The binder covers a surface of a bacterial BrxA/BrxB family bacilliredoxin made up of the N-terminus, several loops and neighbouring helices that present arginine side chains. It is an antibody Fv, with residues numbered sequentially along each chain. Every effect reported here rests on a prediction model's assessment of the interface, so both structures and outcomes are computed, not measured.

Target sequence: MYPTEMTDPIRDEVRAMGMTEATTPAAVTAAVSQPGATLVFVNSICGCAAGGARPGLAKALADSPKKPRVVTVFAGVDREATAAARGQFPEYPPSSPSAALLKDGEVVWFLHRHQIEGRRPEQIAQAFQQAFAAHC

Starting design: VH: QLQLQESGPGLVKPSETLTLTCTVSGGSVSSTYVDWVWIRQPPGKGLEWIGHIDDDQNELYNPSLKSRVTVSVDTSKNQFSLKLNSVAATDTALYYCARSKWEPEDVKIDIWGQGTLVTVSS VL: QSALTQPASVSGSPGQSITISCTGTSSDIGVYNYVSWYQQHPGKAPELMIYKVSNRPSGVSDRFSGSKSGNTASLTISGLQAEDEADYYCSSVASNTAWVFGGGTKLTVL

This is the structural model for those sequences.
């Protein structure tokens, strides 16, 4: 597990954005079992999460009139919760960061790490905004 | 007893893709709480971290190499690999694979391969 | 990816003590206690000598010690011996979890 002085600021960041951290498999199951739209964000310590995915998601959440509940799992840190979240979208190879949009328990949209790396936060925000408009 | 051994081409032409593989023996590439690391050293110069991958698919890369580099794991062969696109003469270096740990009392790069020289030349 | 600053070379006589400095920033050495030191003899892979500022791996002589103050870490080698002649690299964790290395210091034992 990565040291807490490295991971705690990242947890504070996602909590400040209004995400619910799921640190156990049971918390993941509870979050994705809710009716309506839920975004499962696979959080990461990597640079493309810090410089791209989190800022992009923050912008999309701030700017979108229709938006999902957001639950997050911390890859490399909360390993059992991350495995449980990935079990909700097994058709997608594991990647970090990544995000799945679930509607009534079914995956309706997914964002892979390869769609995040190399992109600016504004471009990533547009991807989230489009998904929220289509499915929320 | 964990050992790492680099393999791959010694010579690559400019603009081509460099692929290196590291074979893990005496342990598993699927071990938790470790990262599989690539580091390079240009001739007569210092060490440069390239990137690494952990067992939970966190991939971290040196910003100076960003879009050109990928690290991956092949669990069936107990190997991890480096792919560096669009190489230039400045990518000539001794390339090391290594293992790092990230436990609070154990943040270190403790096991290194022997290194493999890659020359980028026409 | 900011490089850590080390002197290019240091020298000492057998039996003396020398100190190699490694200066970073408030985004690496200044905020994290994950400084490591590596010894590299010619033609060999680097070998871990110190981690977490001051910890020695098993098998590393207690002549090697590490410390930090502010943005600067130090490696001290006491009782210099001829075999200590090598290149020495510091490393740290940086914000956003990058490994960063110093430029290296050549130690000459005169």

Each step makes one or more replacements in the parent, meaning the best design so far, and is compared with it.

## Step 1: heavy-chain D35E + D54E

With heavy-chain D35E + D54E, computed binding goes down sharply. In the parent, these aspartates in CDR-H1 and CDR-H2 hydrogen-bond to target Y2. Glutamate keeps the charge but adds a methylene, which may push the carboxylates out of position. The variant cannot be placed reliably on the target, so its contacts are unknown, and neither replacement can be blamed alone.

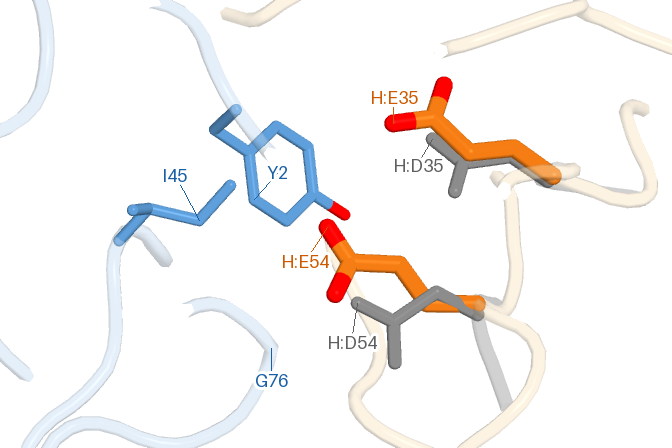
Heavy-chain D35E + D54E laid onto the parent's pose, with old side chains in gray, new ones in orange and target Y2, I45 and G76 in blue. Dashes in these pictures mark polar contacts in a single prediction; the text goes by what most predictions agree on, which may be fewer bonds.

## Step 2: light-chain Y34R

Light-chain Y34R is predicted to bind much worse. The CDR-L1 tyrosine rests against target P3, a common pairing of aromatic ring and proline. A flexible, charged arginine is probably a poor substitute for that flat face, although the variant's pose is too uncertain to show what it does. The starting design remains the parent.

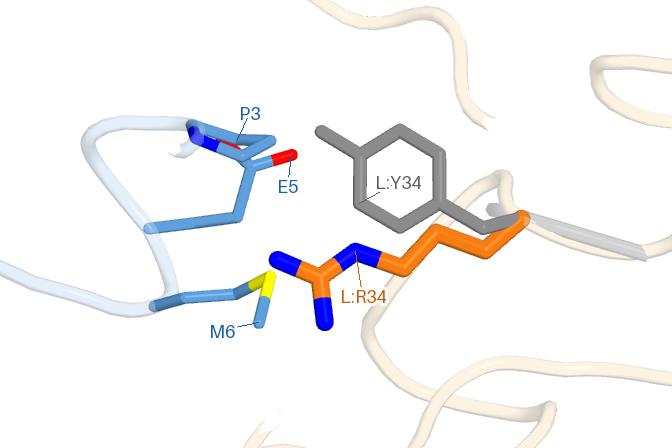
Light-chain Y34R laid onto the parent's pose, beside target P3, E5 and M6.

## Step 3: heavy-chain E59I + P104K

Heavy-chain E59I + P104K is predicted to be advantageous and becomes the parent. In CDR-H2, heavy-chain E59 forms a salt bridge with target R113 but also lies near the like charge of target E117. Isoleucine gives up both electrostatic interactions and still leans on target R113.

In CDR-H3, the proline has no consistent contact, whereas the lysine makes a backbone-to-backbone hydrogen bond with target M1. Nearby, heavy-chain T32 now meets target R79, and light-chain Y34 meets target M6. This step alone cannot divide the credit between the replacements.

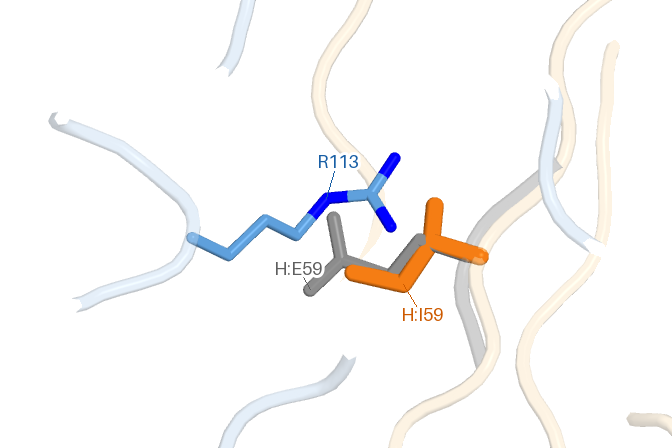
Heavy-chain E59I next to target R113.

## Step 4: heavy-chain Y33F + W102Y

The heavy-chain Y33F + W102Y variant is expected to be a far weaker binder. Phenylalanine preserves the CDR-H1 packing against target M1 and R79. In CDR-H3, tyrosine keeps the tryptophan's contacts with target M1, Y2 and P3 but no longer reaches target M6.

Light-chain Y32 and Y34 also lose target M6, and heavy-chain K104 loses its backbone bond. The larger indole may hold this region together, but the missing hydroxyl at heavy-chain position 33 could contribute too.

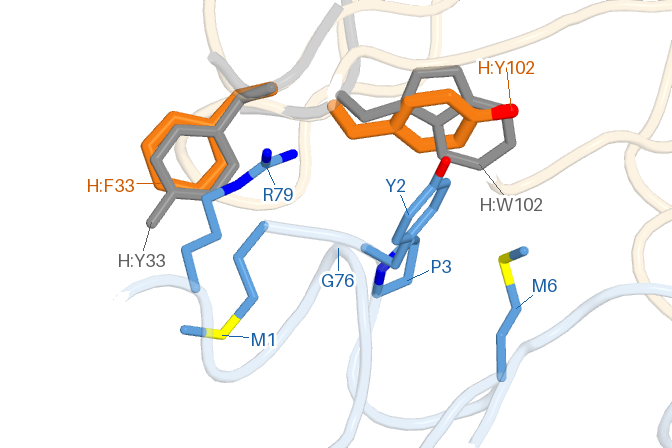
Heavy-chain Y33F + W102Y with target M1, Y2, P3, M6 and R79.

## Step 5: heavy-chain L60N

Computed binding goes up with heavy-chain L60N, which is carried forward. The CDR-H2 leucine sits against target C46. Asparagine retains that contact and adds a hydrogen bond to the backbone of target G47. Loops often leave backbone groups available, and a polar side chain of similar size seems to satisfy one that leucine cannot.

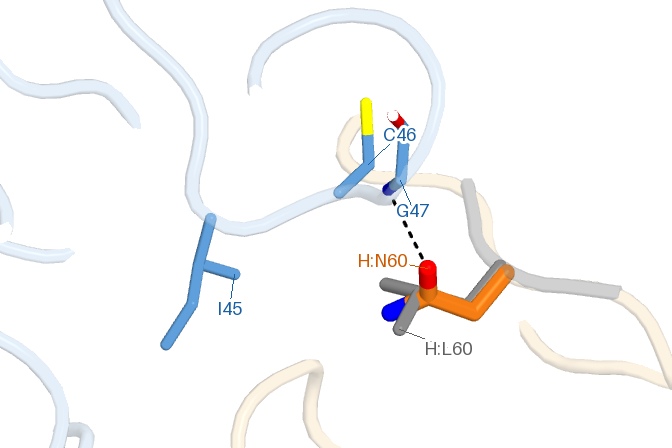
Heavy-chain L60N beside target I45, C46 and G47.

## Step 6: heavy-chain Q57G + N58D

Heavy-chain Q57G + N58D, both in CDR-H2, is predicted to be severely damaging. The glutamine lies along target P94 and S95, while glycine only grazes target S96. Aspartate keeps the asparagine's hydrogen bond to target S44 and adds one to target S96, but loses the packing and hydrogen bond at target A75.

Heavy-chain D56 also loses contacts with target A75 and S96. Lost packing, a looser loop and the loss of the amide donor are all plausible causes.

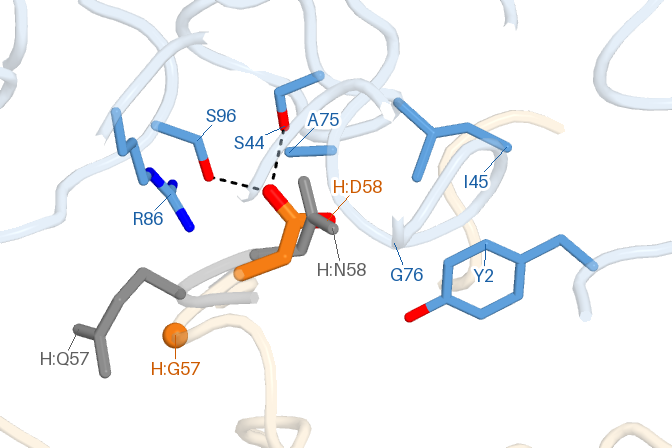
Heavy-chain Q57G + N58D among target S44, A75, G76, R86 and S96.

## Step 7: heavy-chain N60I + light-chain V93W

Combining heavy-chain N60I + light-chain V93W sends computed binding steeply down. Isoleucine touches target I45 in place of C46 and cannot make the asparagine's hydrogen bond to target G47. In CDR-L3, valine contacts target M6, and tryptophan extends to target Y2 and P3 as well.

Despite that added packing, heavy-chain I59 and W102 lose their backbone bonds to target R113 and M1, respectively. Either the lost polar group or crowding by the indole could be responsible.

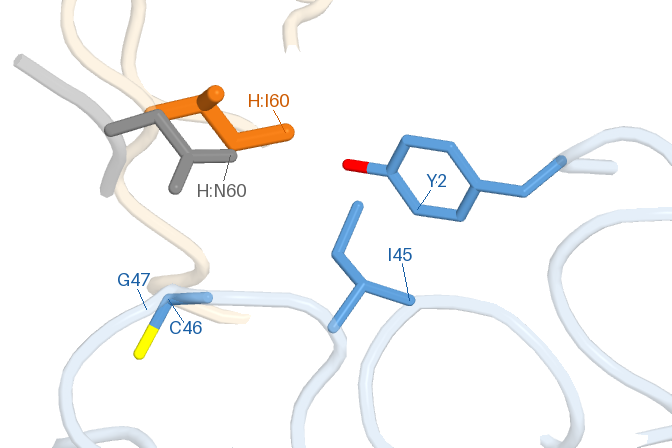
Heavy-chain N60I with target Y2, I45, C46 and G47.

## Step 8: heavy-chain D54V

A much weaker binder is expected from heavy-chain D54V. Valine has no side-chain acceptor to replace the aspartate's hydrogen bond to target Y2, and no dependable pose emerges. Together with step 1, this suggests that the site needs a polar group at the reach of aspartate, although glutamate is tested only in a pair.

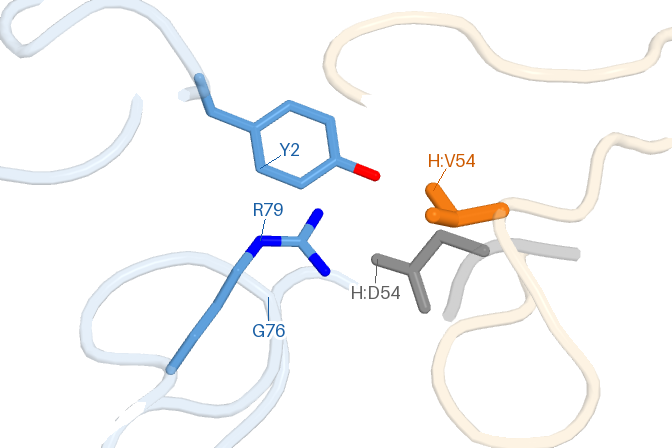
Heavy-chain D54V near target Y2, G76 and R79.

## Step 9: heavy-chain N60D

Heavy-chain N60D is predicted to bind better and takes over as the parent. Like asparagine, aspartate contacts target C46 and hydrogen-bonds to the backbone of target G47. Light-chain N96 now touches target G47 too. Since the replaced residue keeps the same partners, the contacts explain little of the gain. One possibility is that a carboxylate accepts a backbone hydrogen bond more strongly than a neutral amide.

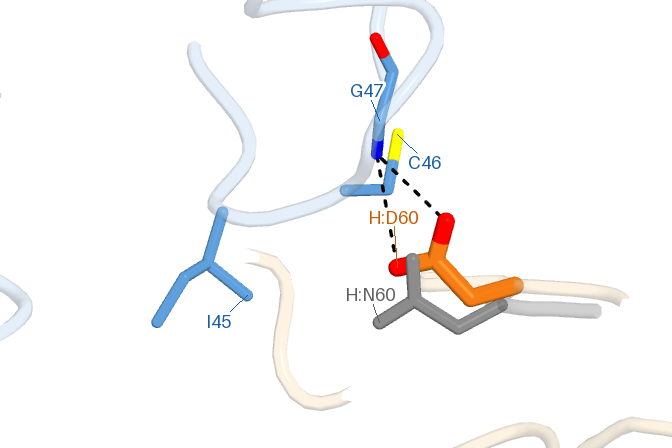
Heavy-chain N60D alongside target I45, C46 and G47.

## Step 10: heavy-chain Q57G

On its own, heavy-chain Q57G is predicted to bind far worse. Packing against target P94 and S95 gives way to glancing contact with target S96 and R113, and heavy-chain K104 loses its bond to target M1. The glutamine probably supplies useful surface, while glycine may also let CDR-H2 move. This replacement could account for step 6, leaving the effect of heavy-chain N58D unresolved.

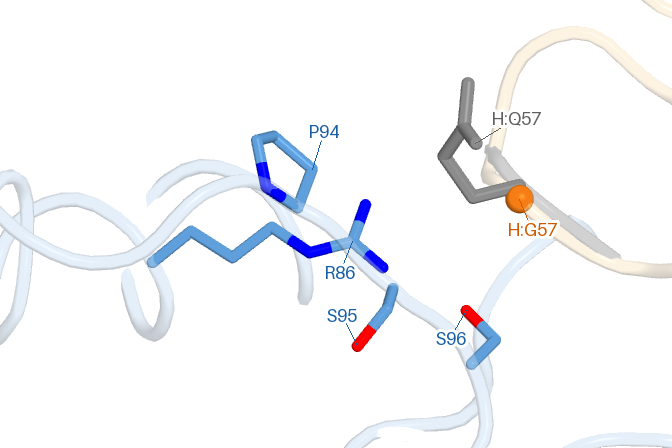
Heavy-chain Q57G with target R86, P94, S95 and S96.

## Step 11: heavy-chain D60W

Computed binding falls a long way with heavy-chain D60W. Tryptophan spreads across target Y2, I45 and C46 but gives up the aspartate's hydrogen bond to target G47. Heavy-chain K104 loses its bond to target M1, and light-chain N96 and T97 lose target G47 and Y2, respectively. The large ring appears to displace its neighbours as well as removing a useful polar interaction.

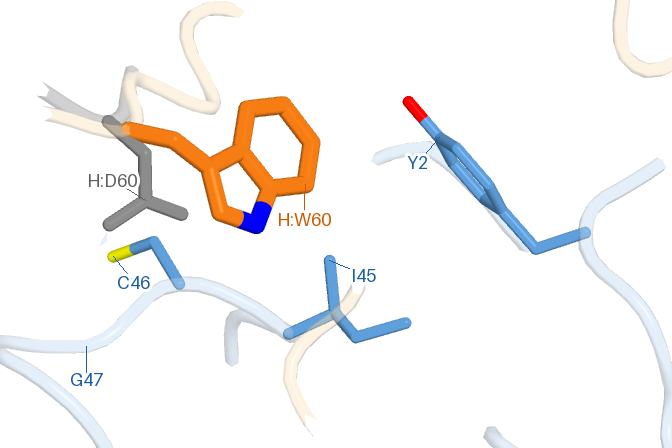
Heavy-chain D60W against target Y2, I45, C46 and G47.

## Step 12: heavy-chain I59E

Heavy-chain I59E is predicted to be tolerated, with about the same result as the parent, which keeps its isoleucine. Both residues lie against target R113 and hydrogen-bond to it through their own backbone. Glutamate restores the salt bridge along with the nearby like charge of target E117, and these may roughly cancel. The result points toward heavy-chain P104K as the useful part of step 3.

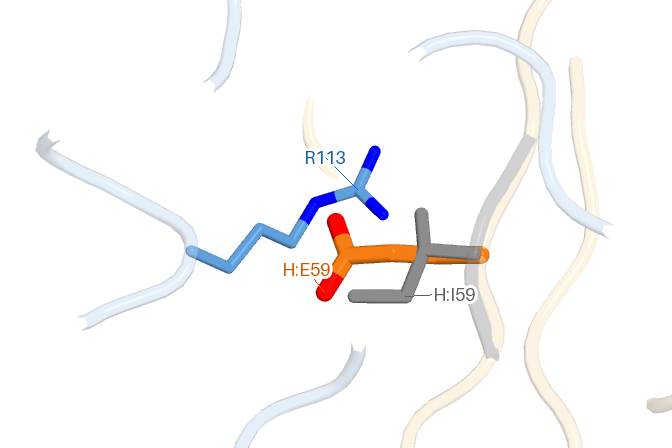
Heavy-chain I59E beside target R113.

## Step 13: light-chain N96D + T97I

The CDR-L3 pair light-chain N96D + T97I is expected to give a weaker binder. Asparagine touches target G47, whereas aspartate finds no lasting partner. Isoleucine keeps the threonine's contact with target I45 but exchanges target Y2 for M6.

New packing by heavy-chain N58 on target I45 and heavy-chain V107 on target P3 does not compensate. A second carboxylate near heavy-chain D60 might be unfavorable, but the replacements are not tested separately.

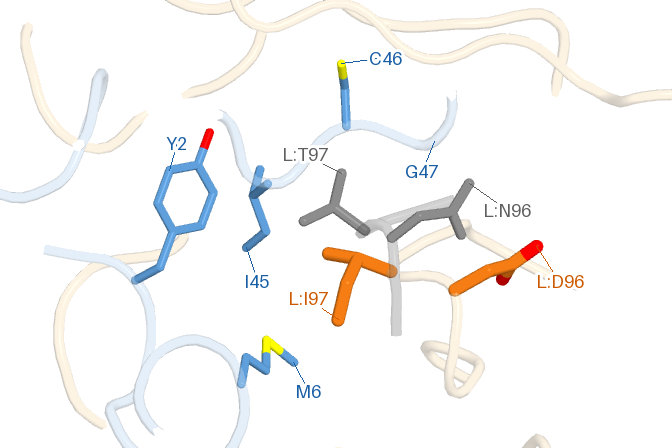
Light-chain N96D + T97I with target Y2, M6, I45, C46 and G47.

## Step 14: heavy-chain I59W

Heavy-chain I59W is predicted to bind worse. Tryptophan retains the isoleucine's packing and backbone bond with target R113 and adds a hydrogen bond to target E117. The backbone of heavy-chain Q57 also gains hydrogen bonding to target S96. These contacts do not explain the decline, though fitting so large a ring may carry a cost of its own.

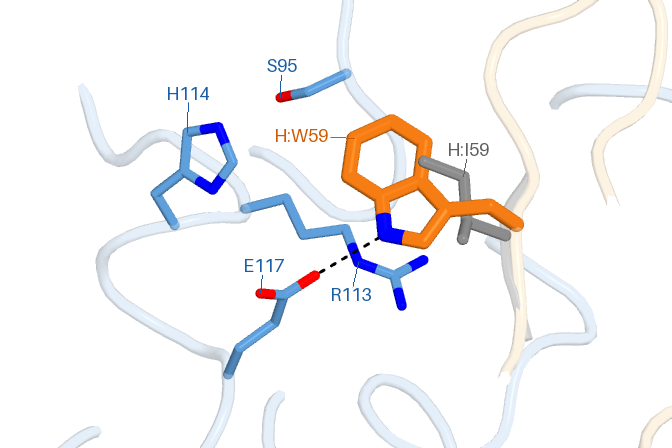
Heavy-chain I59W among target S95, R113, H114 and E117.

## Step 15: heavy-chain K104P

Restoring proline with heavy-chain K104P is predicted to be highly damaging. The backbone bond to target M1 disappears, and proline merely brushes target M1 and P3. Heavy-chain W102 loses its own bond to target M1 and its packing on P3, while light-chain Y32 loses target E5.

Proline lacks an amide hydrogen and restricts backbone shape, so it probably hinders CDR-H3 from pairing with the target's N-terminus. The benefit in step 3 may therefore owe more to removing proline than to adding a positive charge.

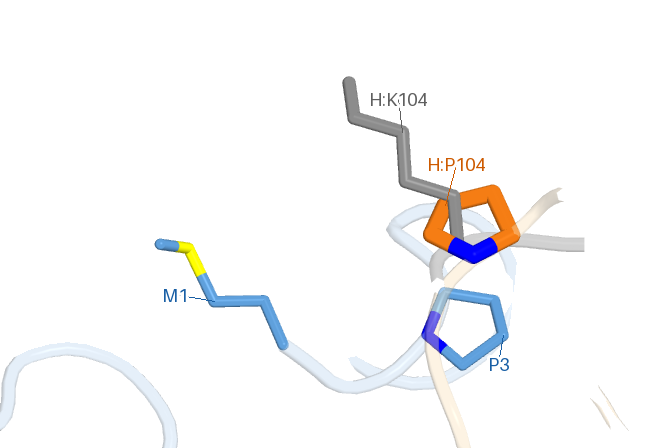
Heavy-chain K104P near target M1 and P3.

## Step 16: heavy-chain D60L + light-chain T97L

With heavy-chain D60L + light-chain T97L, computed binding goes down. The heavy-chain leucine covers target I45 and C46 without the aspartate's bond to target G47. The light-chain leucine keeps target I45 and trades target Y2 for M6. Heavy-chain K104 and light-chain N96 also lose their contacts. This fits a preference for a small polar residue at heavy-chain position 60, although either replacement may contribute.

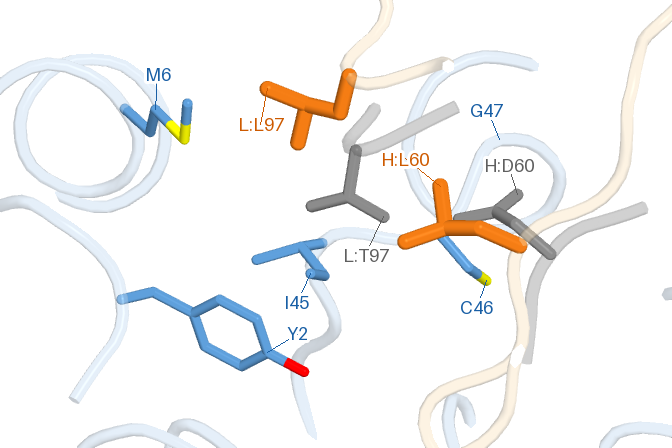
Heavy-chain D60L + light-chain T97L with target Y2, M6, I45, C46 and G47.

## The best design and what the target favors

The best design is the one from step 9. It carries heavy-chain E59I + L60D + P104K with an unchanged light chain, has a confidently modelled interface, and is predicted to bind far better than the start.

Final design: VH: QLQLQESGPGLVKPSETLTLTCTVSGGSVSSTYVDWVWIRQPPGKGLEWIGHIDDDQNIDYNPSLKSRVTVSVDTSKNQFSLKLNSVAATDTALYYCARSKWEKEDVKIDIWGQGTLVTVSS VL: QSALTQPASVSGSPGQSITISCTGTSSDIGVYNYVSWYQQHPGKAPELMIYKVSNRPSGVSDRFSGSKSGNTASLTISGLQAEDEADYYCSSVASNTAWVFGGGTKLTVL

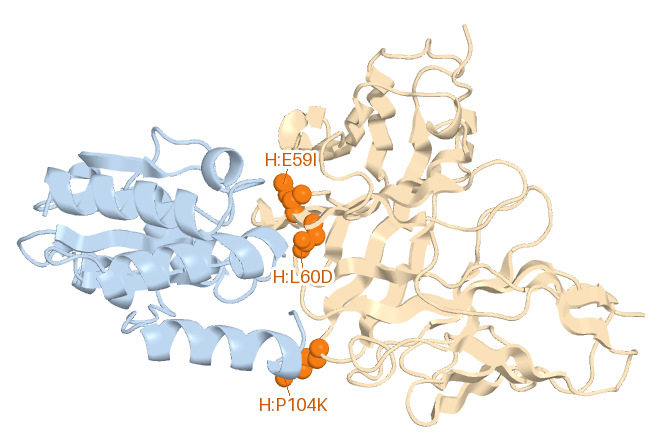
The whole final complex, with the target in pale blue, the binder in pale orange and side chains that differ from the start as orange spheres.

At the target's N-terminus, the predictions favor backbone pairing surrounded by aromatic packing. That means lysine over proline at heavy-chain position 104, and keeping heavy-chain W102 and light-chain Y34 around target P3 and M6. Short carboxylates at heavy-chain positions 35 and 54 suit target Y2. The evidence for heavy-chain D35 and W102 comes only from paired replacements.

Along CDR-H2, the predictions favor heavy-chain Q57 against target P94 and S95, and a small hydrogen-bonding residue at heavy-chain position 60 for target G47, with aspartate ahead of asparagine. Heavy-chain position 59 accepts isoleucine or glutamate more readily than tryptophan. Heavy-chain D55 and D56 form salt bridges with target R79 and R86, respectively, though no step tests them.

The predictions argue against valine at heavy-chain position 54, glycine at 57, hydrophobic side chains at 60 and proline at 104, as well as arginine at light-chain position 34. Extra bulk brings no computed benefit wherever it displaces hydrogen bonds to the target's backbone.